# Designing a minibinder for a pyruvate dehydrogenase lipoyl domain

A lone lysine sits in a loop of this target, flanked by an aspartate and a valine. The protein is a small lipoyl domain from the dihydrolipoyllysine-residue acetyltransferase of a bacterial pyruvate dehydrogenase complex, an enzyme that uses such a lysine to carry its cofactor.

Target sequence: MMVTVKLPKLGELAEMAVLLEWRCAPGDVVVEGQALAEMETDKVTTDLPSPVAGKVVELLAGIDDEMTVGDPLLRIDTA

The starting design is a helical minibinder of 85 residues: SAMHDEKAREFRQFLMRLNRSIAKVFRKIERKFDEVLKKEGKEAARKVYEEGKKIFLEEIKKVGEPDGEMILKMFEEVFENLLRQ

Predicted structure:
Amino acid sequence: MMVTVKLPKLGELAEMAVLLEWRCAPGDVVVEGQALAEMETDKVTTDLPSPVAGKVVELLAGIDDEMTVGDPLLRIDTA
Amino acid sequence: SAMHDEKAREFRQFLMRLNRSIAKVFRKIERKFDEVLKKEGKEAARKVYEEGKKIFLEEIKKVGEPDGEMILKMFEEVFENLLRQ
């Protein structure tokens, strides 16, 4: 099953987040809660946790992209 | 590295609150600085910082930021601290 992971709300007041770095690559096997990316807002730098276990298929966002809640980040195959 | 240094991180977050285009220019300079520092060493990275300072100042002027002198001093302190490490 393919899951598109979307940017969640990273704080109460954040309007935008920047993707600073990826902590995974296509082909990587990840577990639920595993840090997938480093995100930065005007208040905090924090990791994006994986919502599911699976295999990373595709990265959909680039380093330094300015993103908002709901923007697609990557695809994970949970099969 | 600039991207993981606490002082640089705090400055990036400050710039994001101040003006997103200034923040974007700063991130580009940080990334080039980190790349050159890793591949070519501190002397080359200092050149990236000096050239980046000019670009950063031009962006401050372009957006009409009134505290430009103070912000430039903060920029200098971030990179001078990184070069001392």
């Amino acid at each position: 099953m393919m899951v598109t992971v979307k940017l969640p709300k990273l704080g109460e007041l954040a309007e935008m987040a920047v993707l600073l770095e990826w902590r995974c690559a296509p082909g990587d096997v990840v577990v639920e809660g595993q840090a997938l990316a480093e995100m930065e807002t005007d208040k905090v730098t924090t990791d994006l946790p994986s919502p599911v276990a699976g295999k990373v298929v595709e990265l959909l966002a680039g380093i330094d992209d300015e993103m908002t809640v709901g923007d697609p980040l990557l695809r994970i195959d949970t099969a | 590295s600039a991207m993981h240094d606490e002082k640089a991180r705090e400055f990036r977050q400050f710039l994001m609150r101040l003006n997103r285009s200034i923040a974007k220019v700063f991130r580009k300079i940080e990334r080039k600085f980190d790349e050159v520092l890793k591949k070519e060493g501190k002397e080359a990275a200092r050149k990236v910082y000096e050239e980046g300072k000019k670009i950063f100042l031009e962006e401050i002027k372009k957006v009409g930021e009134p505290d430009g002198e103070m912000i430039l001093k903060m920029f200098e302190e971030v990179f001078e601290n990184l070069l001392r490490q």

Every structure and binding outcome here is a prediction, with no affinity measurement behind it.

The lysine is K43. Initially, the binder's first helix lies along the surrounding stretch, from target E40 to T45, while its second helix faces target V18, L20, D64 and E66. Each design below mutates the running best and is compared with it.

## Q to E at position 13

Binder Q13, in the first helix, rests against target E40, D42 and V44 and hydrogen bonds to T45. Changing it to E gives a far poorer predicted binder, with no reliable placement on the target. Glutamate has nearly the shape of glutamine, so the likely problem is a negative charge between two target carboxylates. The starting design remains the running best.

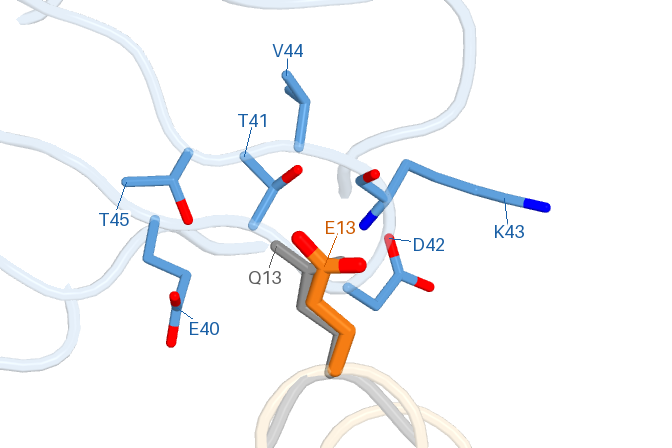
Q to E at position 13, overlaid on the earlier pose near target E40 to T45, with the old side chain gray, the new one orange and target residues blue. In every panel, a dashed line is a polar contact in that particular model; the discussion ignores those that don't recur across predictions.

## R to H at position 17, L to K at 18, E to L at 30

Binder R17 leans on target D42 and hydrogen bonds to its backbone, while L18 and E30 have no lasting contact with the target. With H, K and L in their places, the design is a better predicted binder and becomes the running best.

H17 still touches D42, now hydrogen bonding to the side chain, and binder H4 picks up a hydrogen bond to target E38. K18 and L30 stay out of the interface. This comparison cannot tell us which mutation helps.

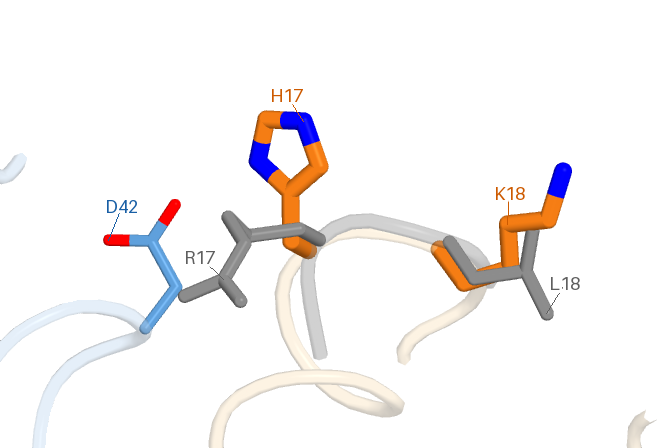
R to H at position 17 and L to K at 18, with target D42.

## R to Y at position 9, R to L at 27

Binder R9 only grazes target E40 and T45. R27, in the second helix, lies against target V18 and forms salt bridges with D64 and E66. Replacing them with Y and L yields a much poorer predicted binder that has no dependable pose. Losing two positive charges opposite an acidic surface is a plausible cause, though their effects are mixed here.

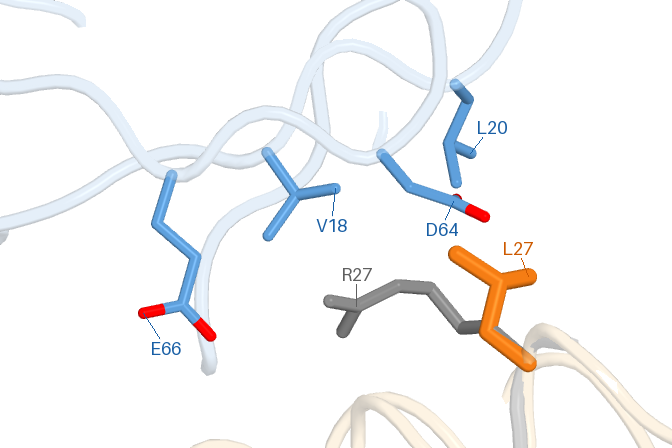
R to L at position 27, overlaid on the earlier pose near target V18, L20, D64 and E66.

## R to L at position 27

Now R27 alone becomes leucine, replacing the side chain that spans target V18, D64 and E66. This too is a far poorer predicted binder. L27 settles against target L20 and D64 but cannot form either salt bridge. A little hydrophobic contact apparently does not make up for arginine's reach and charge.

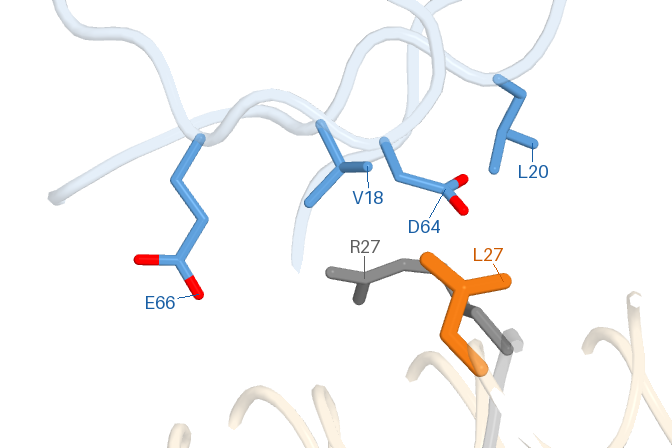
R to L at position 27, with target V18, L20, D64 and E66.

## R to S at position 9

Binder R9, which brushes target E40 and T45, is shortened to serine. The result is a poorer predicted binder. S9 brushes the same two residues, so the contacts do not explain the drop. Arginine may attract the acidic target from a distance, or support the helix better than serine does.

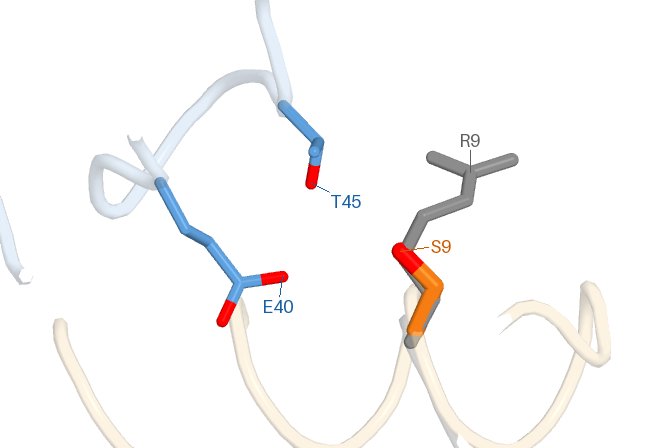
R to S at position 9, with target E40 and T45.

## Q to E at position 13, R to K at 20, K to G at 24

Binder Q13 sits against the target's lysine loop, R20 rests on target M16, and K24 just reaches E66. The design carrying E, K and G at these positions is a far poorer predicted binder, without a credible docked structure. E13 was already damaging alone and could account for this. Glycine may also loosen the second helix.

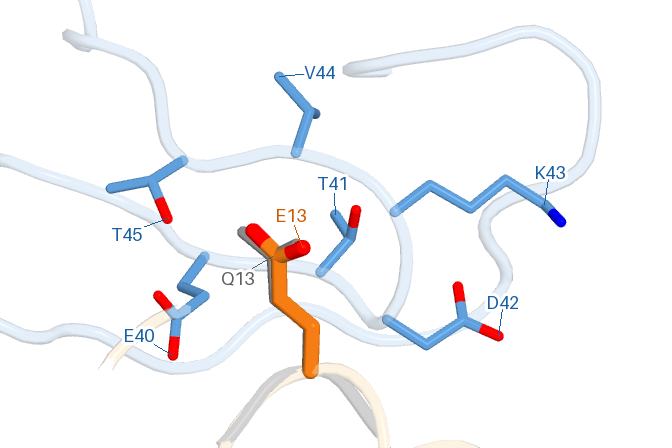
Q to E at position 13, overlaid on the earlier pose beside target E40 to T45.

## R to H at position 9, R to V at 20

Histidine replaces binder R9, at the fringe of target E40 and T45, and valine replaces R20, which lies on target M16. Together they make a much poorer predicted binder whose position on the target is uncertain. The pair removes positive charge and puts a beta-branched residue in a helix, and either could contribute.

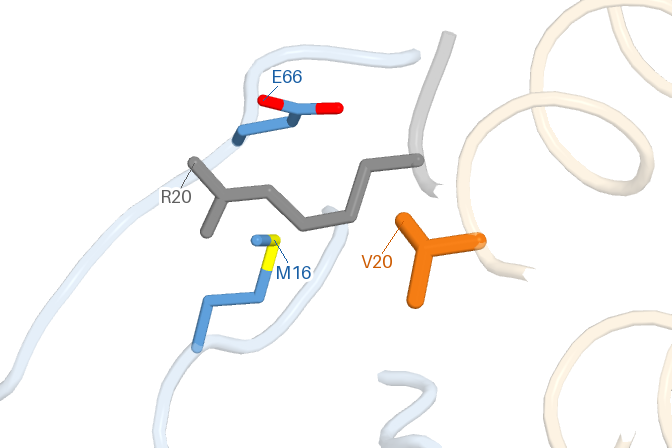
R to V at position 20, with target M16 and E66.

## H to E at position 4, R to Q at 9, Q to F at 13

Binder H4, in the opening loop, hydrogen bonds to target E38. R9 skims E40 and T45, and Q13 hydrogen bonds to T45. Swapping in E, Q and F produces a far poorer predicted binder, and no convincing complex emerges. E4 may repel E38, and phenylalanine's side chain cannot keep the bond to T45, but no single cause is isolated.

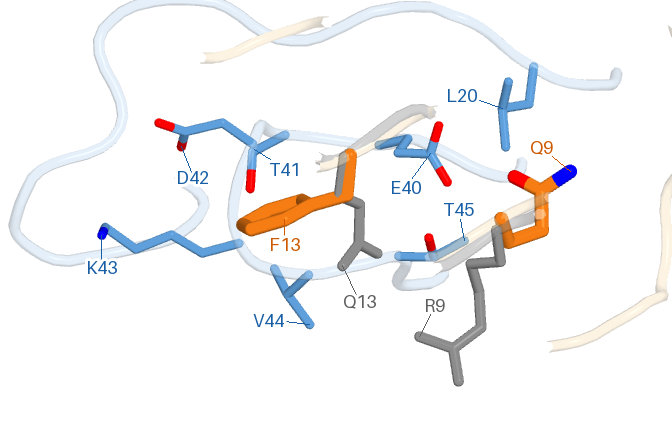
Q to F at position 13 and R to Q at 9, overlaid on the earlier pose near target L20 and E40 to T45.

## Q to Y at position 13, R to E at 20, R to K at 27

These mutations touch three binder contacts: Q13 on the lysine loop, R20 on target M16, and R27 on V18, D64 and E66. The design is a far poorer predicted binder and finds no settled pose. Tyrosine may crowd the loop, E20 brings negative charge near target E66, and lysine may bridge two carboxylates less well than arginine. Any of these could matter.

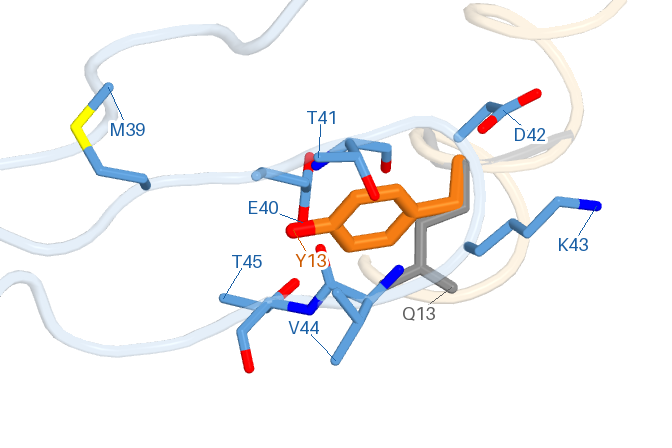
Q to Y at position 13, overlaid on the earlier pose near target M39 to T45.

## R to L at position 9, R to E at 20

Binder R9, lightly touching target E40 and T45, becomes leucine, and R20, against target M16, becomes glutamate. What results is a much poorer predicted binder with no trustworthy orientation. Two positive charges disappear and a negative one arrives, which probably suits this acidic face badly.

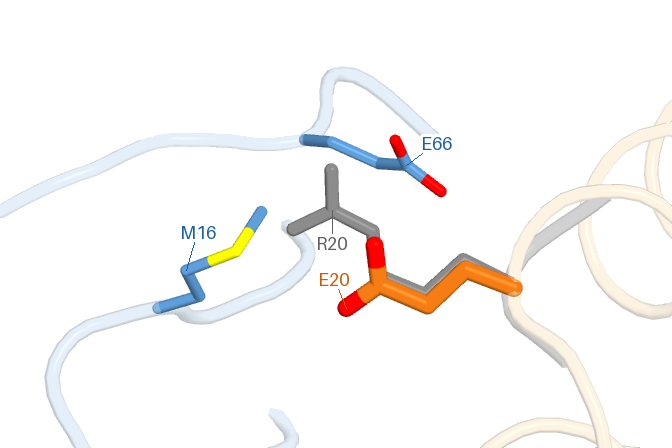
R to E at position 20, with target M16 and E66.

## R to N at position 12, R to L at 20, R to F at 31

Binder R12 forms a salt bridge with target E40, and R20 lies on M16. R31 hydrogen bonds to the backbone of target L20, touches I63 and pairs with D64. With N, L and F substituted, the design is a far poorer predicted binder and cannot be placed with confidence. The loss of salt bridges on both helices is a likely reason, though the individual costs are unknown.

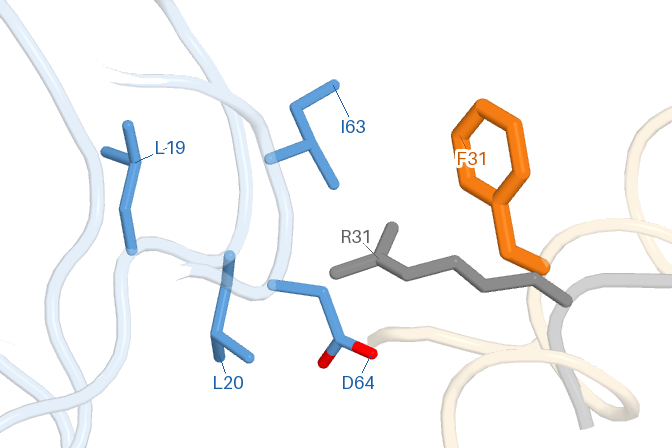
R to F at position 31, with target L19, L20, I63 and D64.

## K to L at position 7, H to R at 17, E to K at 58

Binder H17 touches and hydrogen bonds to target D42. Neither K7 in the first helix nor E58 in the third makes steady target contact. Mutating them to L7, R17 and K58 gives a comparable predicted binder, and the running best stays. R17 returns to the backbone of D42, while L7 and K58 remain off the interface, which fits the lack of change.

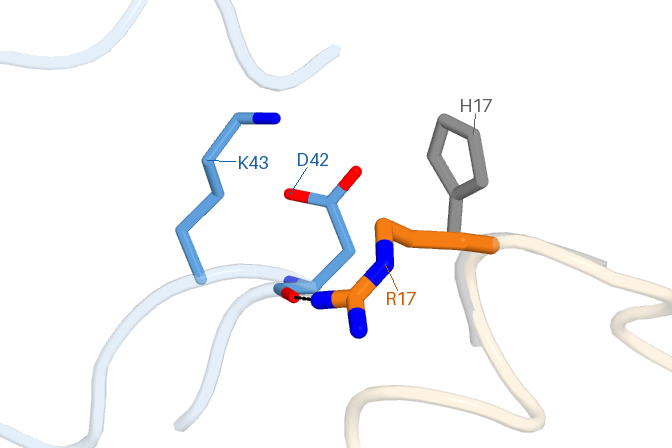
H to R at position 17, with target D42 and K43.

## Q to M at position 13, R to A at 31

Methionine takes the place of binder Q13, the hydrogen bond partner of target T45. Alanine takes the place of R31, which holds target D64 and the L20 backbone. This is a far poorer predicted binder, lacking a well-defined pose. Polar contacts at widely separated points are removed together, and either loss may be responsible.

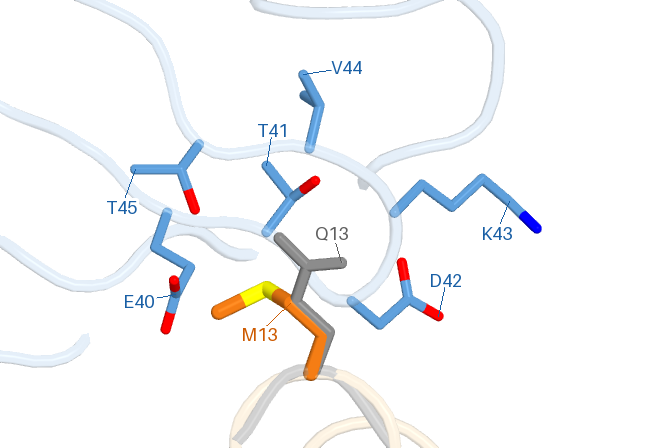
Q to M at position 13, overlaid on the earlier pose near target E40 to T45.

## H to R at position 17

Binder H17, hydrogen bonded to target D42, reverts to arginine with nothing else changed. The design is about as good a predicted binder as the running best, which keeps H17. Arginine again touches D42 and bonds to its backbone, so either residue seems to serve. This suggests that the earlier gain owed more to K18 or L30, perhaps through the binder's own fold.

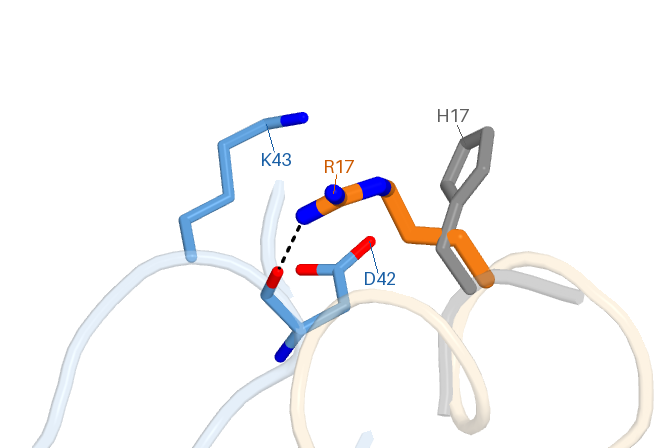
H to R at position 17, beside target D42 and K43.

## Q to F at position 13, M to L at 16, K to R at 24

Binder Q13 contacts target E40, D42, V44 and T45. Binder M16 spreads across target M16, V18 and E40 to D42, and K24 barely reaches E66. The F, L and R combination is a poorer predicted binder.

The interface rearranges. F13 lies on target V18 and E40 to D42, without the T45 bond, while L16 touches target M16 and E66. R24 forms a salt bridge with E66, and binder R9 reaches V44 and the backbones of D42 and K43. Binder H17 and R20 lose their contacts. The first helix appears to shift, giving up more than it gains.

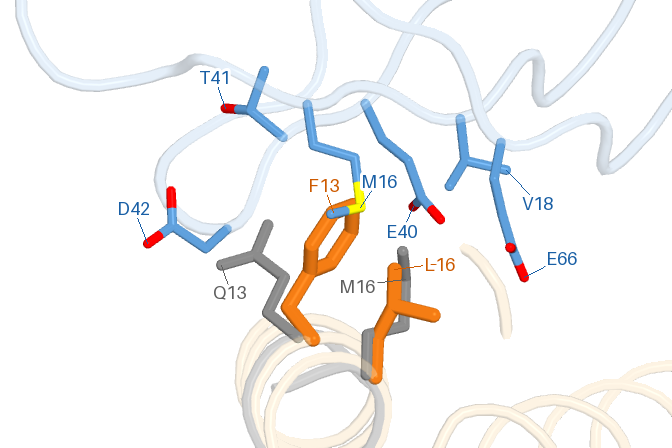
Q to F at position 13 and M to L at 16, with the old binder overlaid on the new pose near target M16, V18, E40 to D42 and E66.

## Q to H at position 13, R to N at 20

Binder Q13, against the lysine loop and bonded to target T45, becomes histidine. R20, on target M16, becomes asparagine. The pair makes a better predicted binder, and both mutations enter the running best.

H13 keeps glutamine's contacts, adds target K43, and hydrogen bonds to both the side chain and backbone of T45. N20 only skims M16 and E66. Elsewhere, binder M3 meets target L20, and R27 loses its salt bridge to E66. A compact, polar ring plausibly suits the loop, although N20 may share the credit.

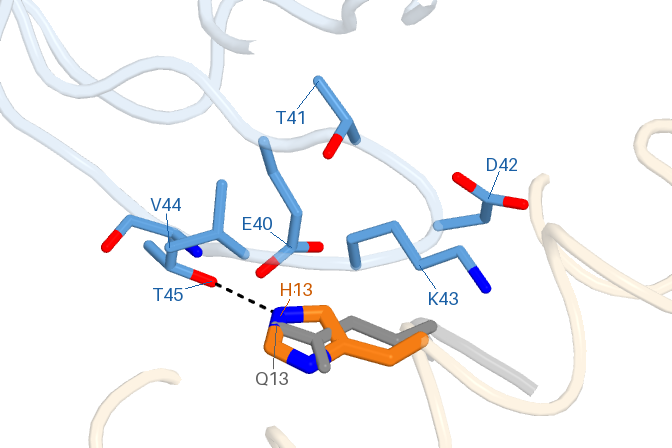
Q to H at position 13, with target E40 to T45.

## K to R at position 24

Binder K24, in the second helix, makes only glancing contact with target E66. Arginine here gives a better predicted binder and is carried forward.

R24 lies against E66 and forms a salt bridge with it. Binder N20 now hydrogen bonds to the same glutamate and R27 regains its bridge, though binder M16 slips off target V18. The charge is unchanged, so the gain probably comes from arginine's longer reach and broader hydrogen bonding group. R24 also reached E66 alongside F13 and L16, where those mutations may have masked its benefit.

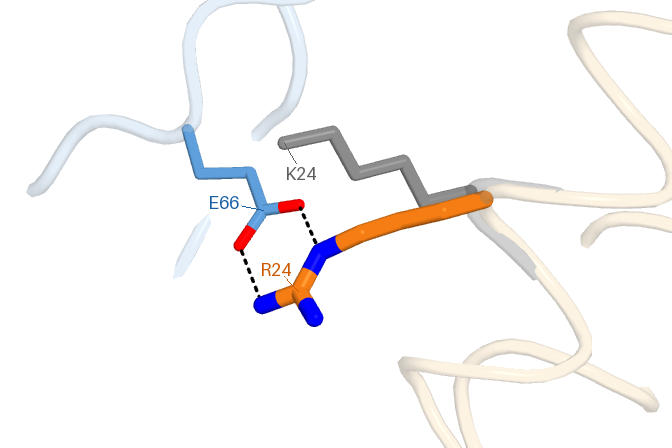
K to R at position 24, with target E66.

## The resulting design

The best design overall carries H13, H17, K18, N20, R24 and L30. It is a far better predicted binder than the start, and its interface is modelled with confidence.

Final sequence: SAMHDEKAREFRHFLMHKNNSIARVFRKILRKFDEVLKKEGKEAARKVYEEGKKIFLEEIKKVGEPDGEMILKMFEEVFENLLRQ

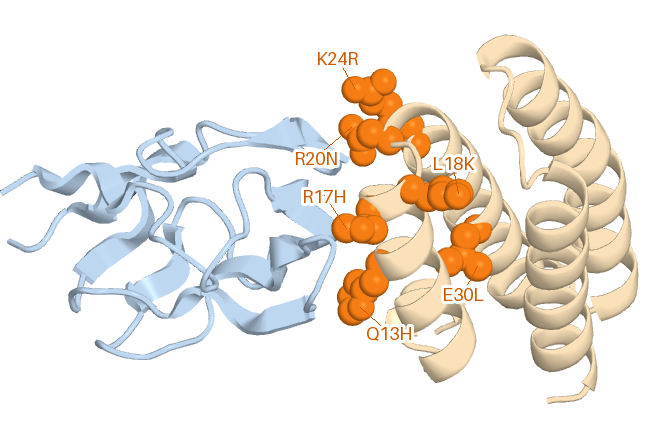
The whole final complex, with the target pale blue, the binder pale orange and side chains that differ from the start as orange spheres.

## What this target wants

The predictions favor a binder that meets two acidic patches with positive and polar side chains. At the lysine loop, binder position 13 does well with glutamine or histidine, which fit beside target E40 and D42 while hydrogen bonding to T45. Around it, R12 pairs with E40, methionine at 16 covers target M16 and E40 to D42, and either histidine or arginine at 17 holds D42. Arginine is preferred to serine at 9, despite its light contact.

At target D64 and E66, the predictions favor arginines along the second helix. Single mutations support R24 and R27, while the case for R31 rests on its contacts and on combined mutations. Asparagine at 20 can add a hydrogen bond to E66.

The clearest things to avoid are glutamate at 13 and leucine at 27. Large hydrophobic residues at 13, and acids at 4 or 20, also look unfavorable, though they appear only alongside other mutations.